The target is a bacterial ribosome recycling factor domain-containing protein.

Target sequence: MESTIESLKRDLSTIHAGRVSPSMLDNVKVDYYGNPSPINQVANISTPEPQLLAISPWEKKMIKEIERSLQAANLGFSISNDGNIIRAVTPPFTEKRDVKIM

Starting nanobody, numbered sequentially along the chain: QVQLQESGGGLVEAGGSLRLSCLGSGLTDEFYYMGWFRQAPGKEREFVASIDWELDLYNYADSVKGRFTISRDNAKNTVYLQMSSLKPEDTAVYYCAGMDSNGDAVWGQGTQVTVSS

Predicted starting complex, target first:
């Protein structure tokens, strides 16, 4: 079992990593008509839930290219595409949160 | 039905300024995201600027940073693009776009901006 200090650091990192932000996608580039473009310039990125990034293309025909770019970036999200919006979900935490007081 | 109408385009000398407006019906109820795109003759559409009022975030293409400012009025039914230090390469048709809560985008018909040298 990790020390109490390391458990607290991991919990703080999990709290920050558990709240997604559009900035997590800042380095993702999408091929937009032959030009590498930041994903936030080809889609709107929102956070409808704390663990979910919703990526809504300005042009629907771009959705497969955006999905491909997200998967290639390999950022650790579970990516799903319903034909209209791409959902990027942080993987569920599979271990108990034993550092939770009580 | 949501509709967008751009205005404010025209002919301007290099180094000049121009303000584009995008009037949307129903936008305050349905859209949280507005943007400007442009397309020069024979070129692909390119992103110019966007405002995300849910996150209070502004975004600009590198080619316009420091020269263009996106803003909105207090009633949130008009979005502006203030363009300064205009260059001939800014010549394009400028399109306003809005995105509703379902992720569907609505586009205006465009307004021509021509920058003479």
């Amino acid at each position: 079992m990790e020390s109490t200090i390391e458990s607290l650091k991991r919990d703080l990192s999990t709290i920050h990593a558990g709240r997604v932000s559009p900035s997590m996608l800042d380095n993702v580039k999408v091929d937009y008509y032959g030009n590498p473009s930041p994903i936030n310039q080809v889609a709107n990125i929102s956070t409808p839930e704390p663990q979910l990034l919703a990526i809504s293309p300005w042009e629907k025909k771009m959705i497969k290219e955006i999905e491909r770019s997200l998967q290639a970036a390999n950022l650790g999200f579970s990516i799903s595409n319903d034909g209209n919006i791409i959902r990027a979900v942080t993987p569920p935490f599979t271990e108990k949160r034993d550092v939770k007081i009580m | 039905q949501v509709q967008l109408q751009e205005s404010g385009g025209g002919l301007v000398e290099a180094g000049g300024s121009l303000r584009l407006s995008c009037l949307g019906s129903g936008l305050t109820d349905e859209f949280y995201y507005m943007g400007w795109f442009r397309q020069a003759p024979g070129k692909e559409r390119e992103f110019v600027a966007s405002i995300d009022w849910e996150l209070d975030l502004y975004n600009y293409a590198d080619s316009v940073k420091g020269r263009f400012t996106i803003s909105r009025d207090n009633a949130k039914n008009t979005v502006y693009l203030q363009m300064s230090s205009l260059k001939p390469e800014d010549t394009a048709v400028y399109y306003c776009a809005g995105m509703d809560s379902n992720g569907d985008a609505v586009w205006g018909q465009g307004t021509q901006v021509t920058v003479s040298s």

None of these binders was made or tested, and all structures and binding effects are computed predictions.

Problem: What happens with tryptophan in place of Tyr33, in the binder's CDR1?

Solution: The result is a large predicted loss, so the starting design remains the current lead. Tyr33 rests against the target's Asn44, whereas the mutant has no reliable binding position. The larger indole ring may not fit here.

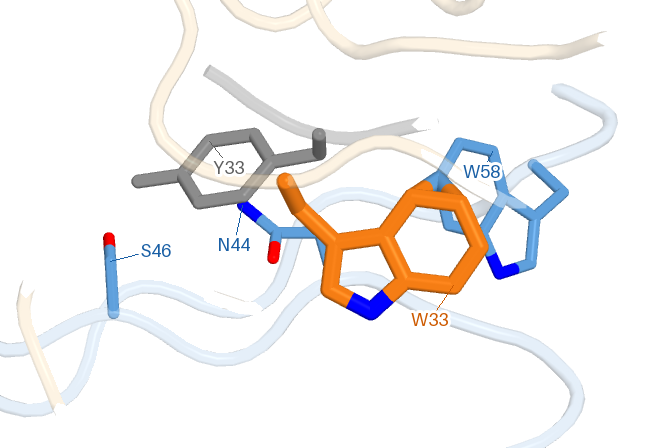
Tryptophan (orange) in place of the binder's Tyr33 (gray), with target residues Asn44, Ser46 and Trp58 (blue). In every panel, a dashed line is a polar contact in that particular model; a bond that most other predictions lack is treated as absent in the text.

Problem: How does serine in place of Asn59, in CDR2, fare?

Solution: It ranks lower and is dropped. Asn59 hydrogen-bonds to both the backbone and side chain of the target's Asn40. Serine may be too short to do the same, though the mutant's placement is too uncertain to tell.

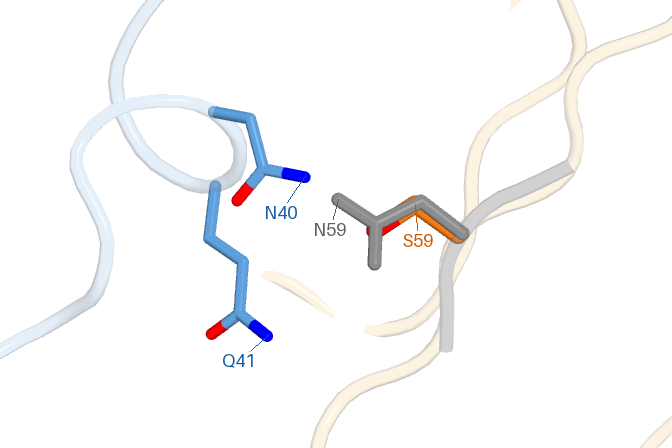
Serine in place of Asn59, with the target's Asn40 and Gln41.

Problem: What does tyrosine in place of Met99, in CDR3, do?

Solution: This mutant ranks far lower, and methionine stays. Met99 lies against the target's Asn44, Ser56 and Trp58, but with tyrosine no dependable complex emerges. A flexible side chain probably follows this surface better than a rigid ring.

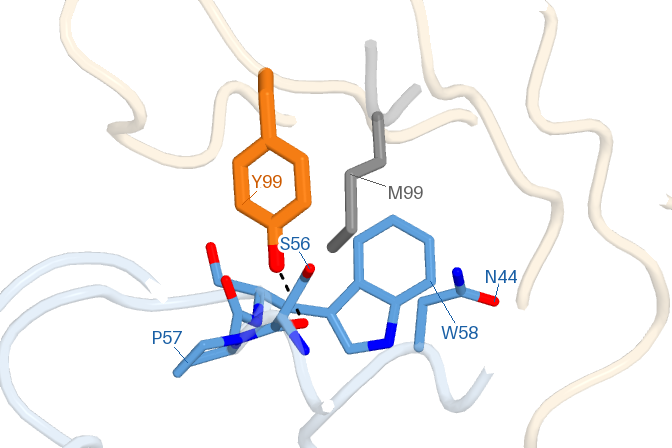
Tyrosine in place of Met99, with the target's Asn44, Ser56, Pro57 and Trp58.

Problem: What comes of phenylalanine in place of Met34, in CDR1?

Solution: A predicted gain makes this the current lead. Both side chains only graze the target's Trp58, so direct contact does not explain it. Elsewhere, the binder's Asn59 gains a hydrogen bond to the target's Gln41, perhaps through a small shift in how the binder sits.

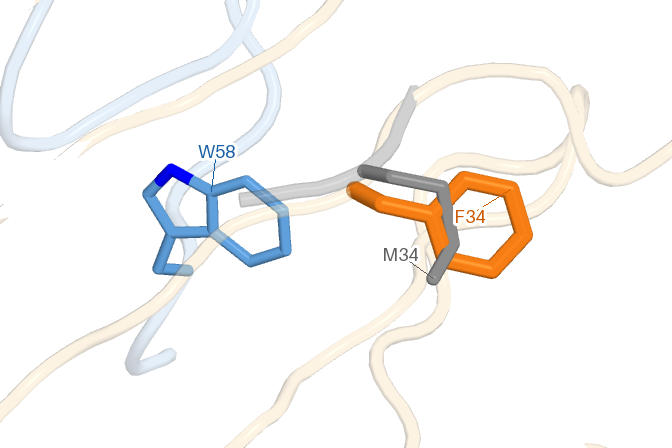
Phenylalanine in place of Met34, with the target's Trp58.

Problem: How does the binder respond to alanine in place of its Tyr33?

Solution: It ranks far higher, and Ala33 joins Phe34 in the current lead. The tyrosine presses on the target's Asn44 and Trp58, which alanine hardly reaches. With the ring gone, the binder's Tyr32 and Asp52 both hydrogen-bond to Asn44, and its Leu55 meets the target's Pro22. In exchange, the binder's Asn59 loses its bonds to the target's Gln41 and Asn40 backbone. The small side chain seems to let polar neighbors close in on the Asn44 amide.

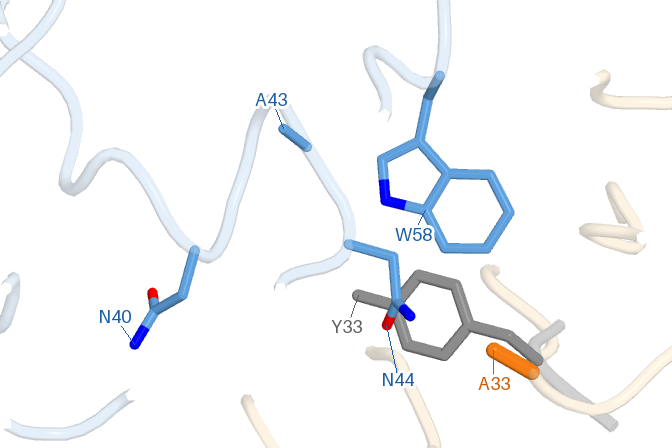
Alanine in place of the binder's Tyr33, with the target's Asn40, Ala43, Asn44 and Trp58.

Problem: What is the effect of asparagine in place of Asp104, in CDR3?

Solution: The ranking is about the same, and aspartate is kept. Asp104 forms a salt bridge with the target's Lys60 and a hydrogen bond with its Asn84. Neutral asparagine retains only the hydrogen bond, suggesting that the charge pair adds little.

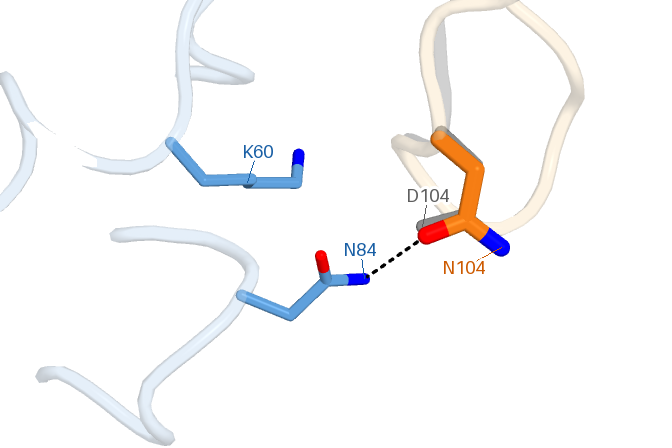
Asparagine in place of Asp104, with the target's Lys60 and Asn84.

Problem: What happens with leucine in place of Ala33, in CDR1?

Solution: A large predicted loss leaves alanine in place. Leucine restores packing against the target's Asn44 and Trp58, and the binder's Asn59 regains its bond to the target's Asn40 backbone. However, the binder's Tyr32 and Asp52 lose their bonds to Asn44, and its Leu55 leaves the target's Pro22. Bulk here apparently displaces contacts worth more than those it makes.

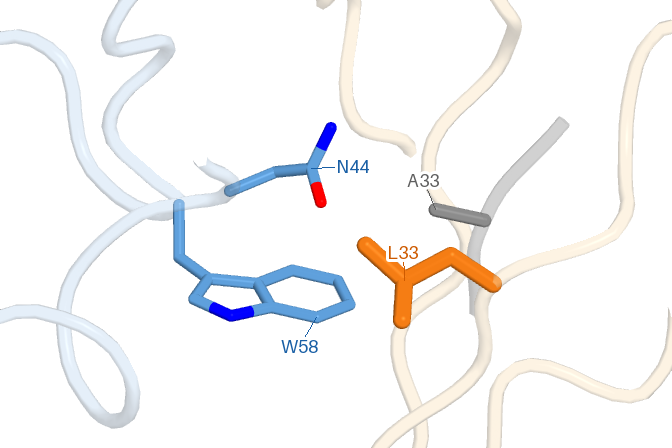
Leucine in place of Ala33, with the target's Asn44 and Trp58.

Problem: How does phenylalanine in place of the binder's Tyr32, in CDR1, compare?

Solution: It comes out roughly level, and tyrosine stays. Without the hydroxyl, the hydrogen bond to the target's Asn44 gives way to a faint contact. That bond seems dispensable on its own, perhaps because the binder's Asp52 still engages Asn44.

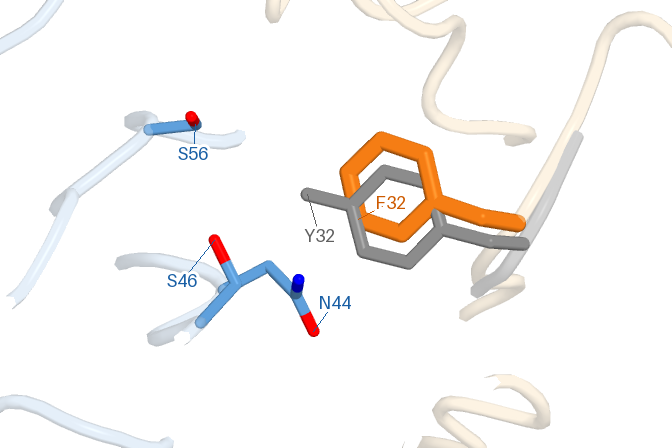
Phenylalanine in place of the binder's Tyr32, with the target's Asn44, Ser46 and Ser56.

Problem: What does serine in place of Asp29, in CDR1, do?

Solution: There is no appreciable predicted change, and the mutation is set aside. Neither residue holds a lasting contact with the target, which may be why removing the charge matters so little.

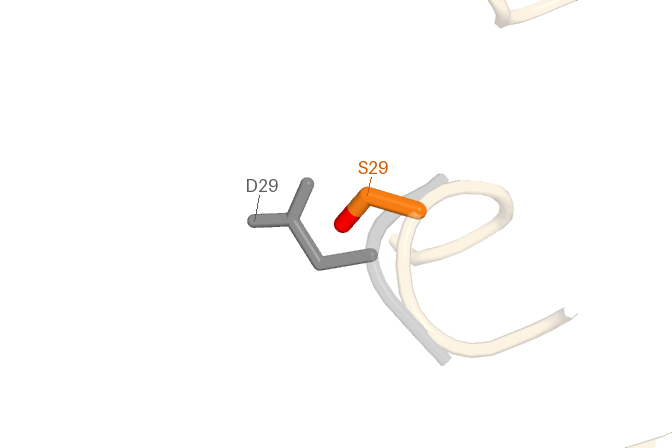
Serine in place of Asp29, with no target residue near enough to draw.

Problem: What comes of combining tyrosine in place of Ala33 (CDR1), asparagine in place of Asp52 and isoleucine in place of Leu57 (CDR2), and asparagine in place of Asp104 (CDR3)?

Solution: The combination ranks far lower and is discarded. The restored tyrosine leans on the target's Asn44, and the binder's Tyr32 loses its bond there. Asn52 still bonds to Asn44, and Ile57 keeps leucine's contact with the target's Pro22. Asn104 only brushes the target's Lys60 and Asn84, losing both salt bridge and hydrogen bond. Renewed crowding at binder position 33 is plausible, but the four effects cannot be separated.

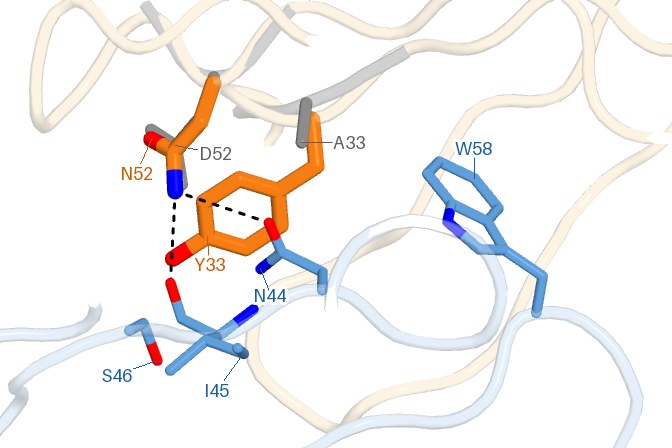
Tyrosine in place of Ala33 and asparagine in place of Asp52, with the target's Asn44, Ile45, Ser46 and Trp58.

Problem: How does valine in place of Gly35, in CDR1, fare?

Solution: It ranks about level with the current lead and is not adopted. Valine packs against the target's Trp58, which glycine scarcely meets. The binder's Ala33 also settles against Trp58, and its Phe37 against the target's Tyr32. Meanwhile, the binder's Met99 and Trp107 lose their packing against the target's Asn44 and Glu59, respectively. These changes may cancel out.

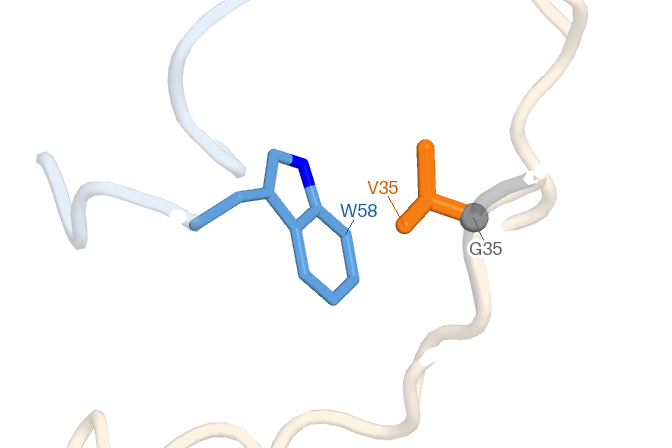
Valine in place of Gly35, with the target's Trp58.

Problem: What comes of combining leucine in place of Phe34 (CDR1), isoleucine in place of Leu57 (CDR2), and arginine in place of Ser101 and aspartate in place of Asn102 (CDR3)?

Solution: Together they bring a predicted gain, and all four enter the current lead. Each behaves much like its predecessor: Leu34 grazes the target's Trp58, Ile57 rests on its Pro22, and Asp102 bonds to its Asn84 through the binder's backbone, while Arg101 has no stable partner on the target. The binder's Met99 stops packing against the target's Asn44. These contacts do not explain the gain, and no single mutation can be credited.

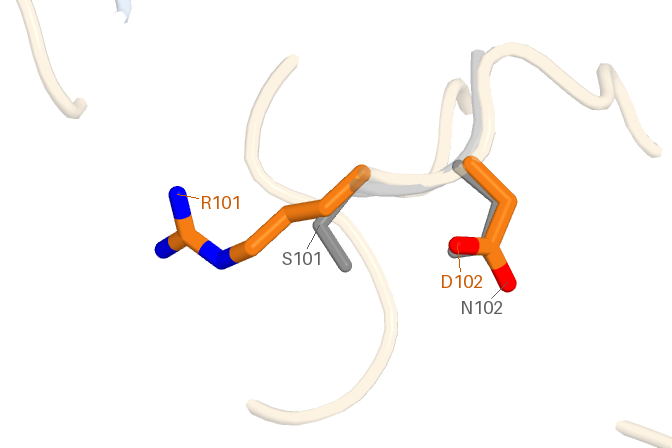
Aspartate in place of Asn102 and arginine in place of Ser101, with no target residue near enough to draw.

Problem: What happens with phenylalanine in place of Leu34 (CDR1), threonine in place of Asp52 and lysine in place of Leu55 (CDR2), and isoleucine in place of Gly103 (CDR3)?

Solution: The predicted loss is large, and none is kept. Phe34, like leucine, just skims the target's Trp58. Thr52 lacks aspartate's bond to the target's Asn44, Lys55 gives up leucine's packing against its Ser46, and Ile103 loses glycine's backbone bond to its Lys60. The binder's Tyr32, Ile57 and Asp102 also lose their respective interactions with the target's Asn44, Pro22 and Asn84. Although the binder's Ala33 and Met99 now lie against Asn44, this probably cannot offset disruption across all three loops.

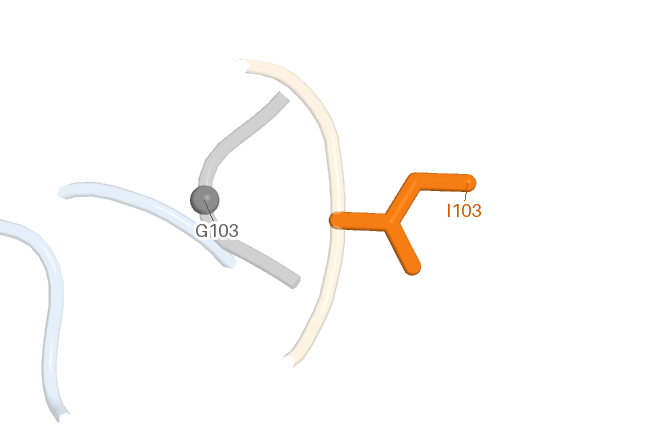
Isoleucine in place of Gly103, with the old binder overlaid on the new pose and no target residue near enough to draw.

Problem: What does leucine in place of Ala33 do now that the binder has leucine at position 34?

Solution: Again it ranks far lower, so alanine stays. Leu33 presses on the target's Asn44 and Trp58, and the binder's Met99 returns to Asn44. But the binder's Asp52 loses its bond to Asn44, and its Ile57 and Asn59 come away from the target's Pro22 and Asn40. Extra bulk seems once more to hold CDR2 off the target.

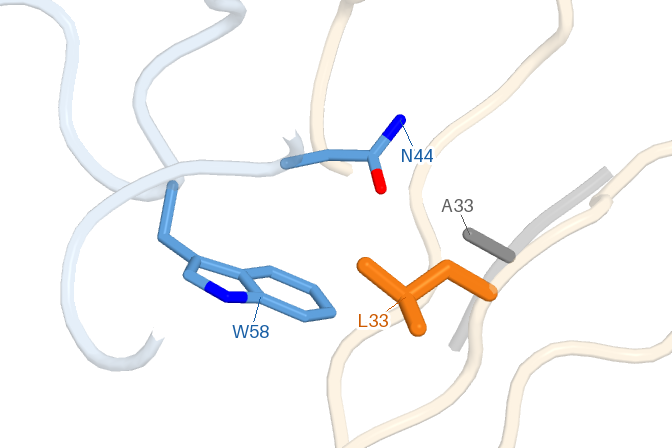
Leucine in place of Ala33, with the target's Asn44 and Trp58.

Problem: How does the binder fare with threonine in place of Asp52 and phenylalanine in place of Leu55 (CDR2), plus methionine in place of Ala97 and alanine in place of Gly103 (CDR3)?

Solution: It ranks far below the current lead, which stands. The original residues contact the target's Asn44, Ser46, Trp58 and Lys60, respectively, while the mutant cannot be placed with confidence. Losing the carboxylate beside Asn44 or crowding Trp58 could contribute, but neither is tested alone.

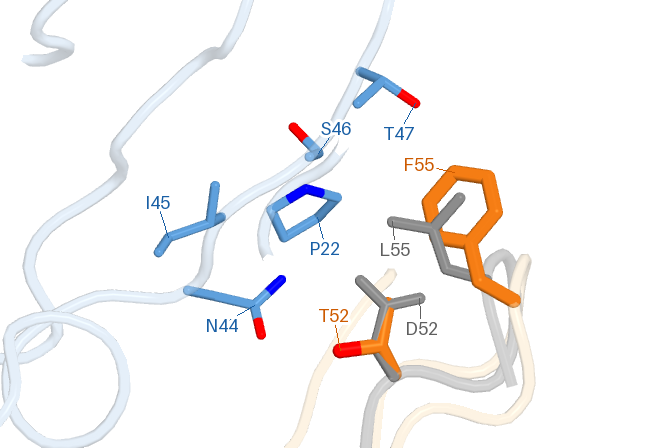
Phenylalanine in place of Leu55 and threonine in place of Asp52, overlaid on the earlier design's pose, with the target's Pro22, Asn44, Ile45, Ser46 and Thr47.

Problem: What is the effect of histidine in place of Tyr32 and tryptophan in place of Leu34 (CDR1), glutamine in place of Asn59 (CDR2), and phenylalanine in place of Ala97 (CDR3)?

Solution: This set gives a large predicted loss and is dropped. In the current lead, Tyr32 bonds to the target's Asn44, Asn59 rests on its Asn40, and Ala97 meets its Trp58, which Leu34 only grazes. The mutant's arrangement is too uncertain to assign contacts. Two large rings near Trp58 may be hard to accommodate, though any of the four mutations could matter.

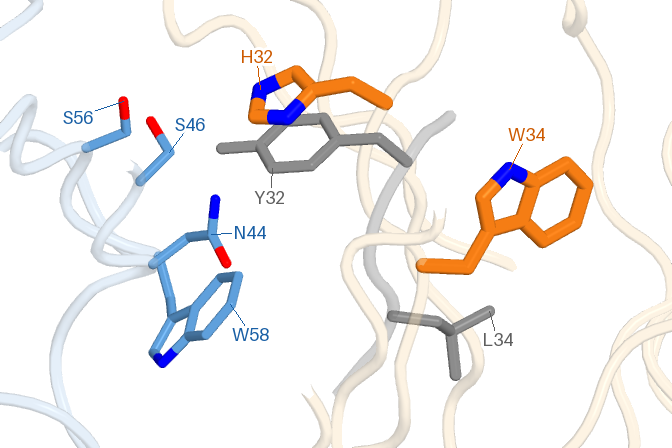
Histidine in place of the binder's Tyr32 and tryptophan in place of Leu34, with the target's Asn44, Ser46, Ser56 and Trp58.

Problem: What happens with arginine in place of Tyr32 (CDR1), glycine in place of Ser50 and proline in place of Ile57 (CDR2), and serine in place of Ala97 (CDR3)?

Solution: The mutant ranks far lower and is not carried forward. Arg32 preserves the bond to the target's Asn44, and Ser97 the packing against its Trp58. Gly50 loses serine's light contacts with the target's Asn40 and Trp58, and Pro57 no longer holds its Pro22. The binder's Asn59 also stops packing against Asn40, and its Trp107 loses both a bond to the Trp58 backbone and packing against the target's Glu59. Glycine and proline might reshape CDR2, but their part is not isolated.

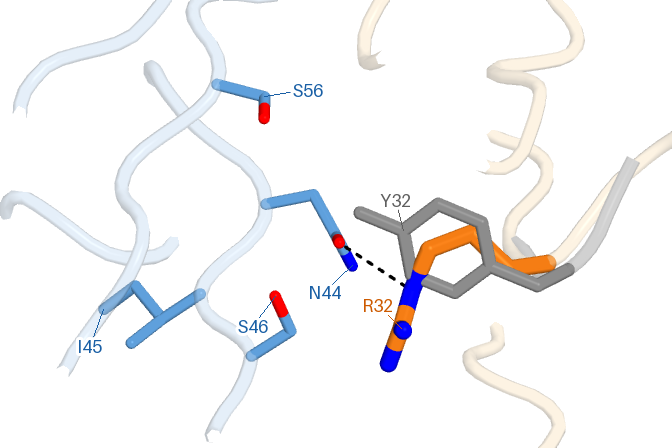
Arginine in place of the binder's Tyr32, with the target's Asn44, Ile45, Ser46 and Ser56.

Problem: How does methionine in place of Gly98, in CDR3, compare?

Solution: The ranking is essentially unchanged, and glycine stays. Either residue makes only glancing contact with the target's Trp58, so the added side chain appears to offer the interface little.

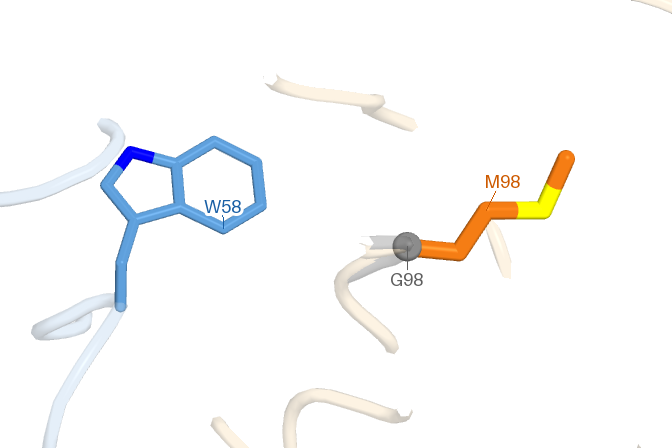
Methionine in place of Gly98, with the target's Trp58.

The best design overall ranks far higher than the start. It carries alanine in place of Tyr33, leucine in place of Met34, isoleucine in place of Leu57, arginine in place of Ser101 and aspartate in place of Asn102, and its interface is predicted with confidence.

Final sequence: QVQLQESGGGLVEAGGSLRLSCLGSGLTDEFYALGWFRQAPGKEREFVASIDWELDIYNYADSVKGRFTISRDNAKNTVYLQMSSLKPEDTAVYYCAGMDRDGDAVWGQGTQVTVSS

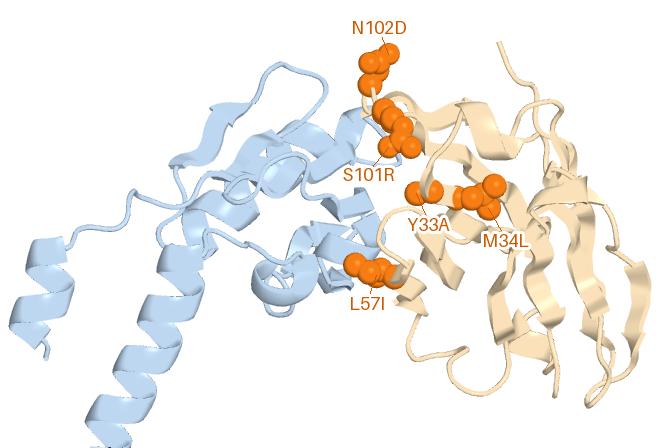
The final complex, with the target in pale blue, the binder in pale orange and the side chains that differ from the start as orange spheres.

The predictions favor a binder that surrounds the target's Trp58 with nonpolar side chains: aromatic Phe37 and Trp107 from the framework, small Ala97 and Ala105, and flexible Met99. Most clearly, they favor a small residue at binder position 33, which appears to give Asp52 and Tyr32 room to hydrogen-bond to the target's Asn44.

Around this core, the binder's aliphatic Leu55 and Ile57 cover the target's Ser46 and Pro22, and Asn59, preferred over serine, meets its Asn40. In the framework, Phe47 and the Tyr60 backbone engage the target's Gln41, while Glu44 and Arg45 lie against the target's Tyr33. CDR3 positions 102 to 104 hydrogen-bond to the target's Asn84 and Lys60, largely through the binder's backbone.

The modelled results suggest that the binder can spare either its Tyr32 hydroxyl or its Asp104 charge, and gains little from valine at 35 or methionine at 98. They argue against bulk at 33, tyrosine at 99, and combinations that pull CDR2 away from the target's Asn44 or Pro22.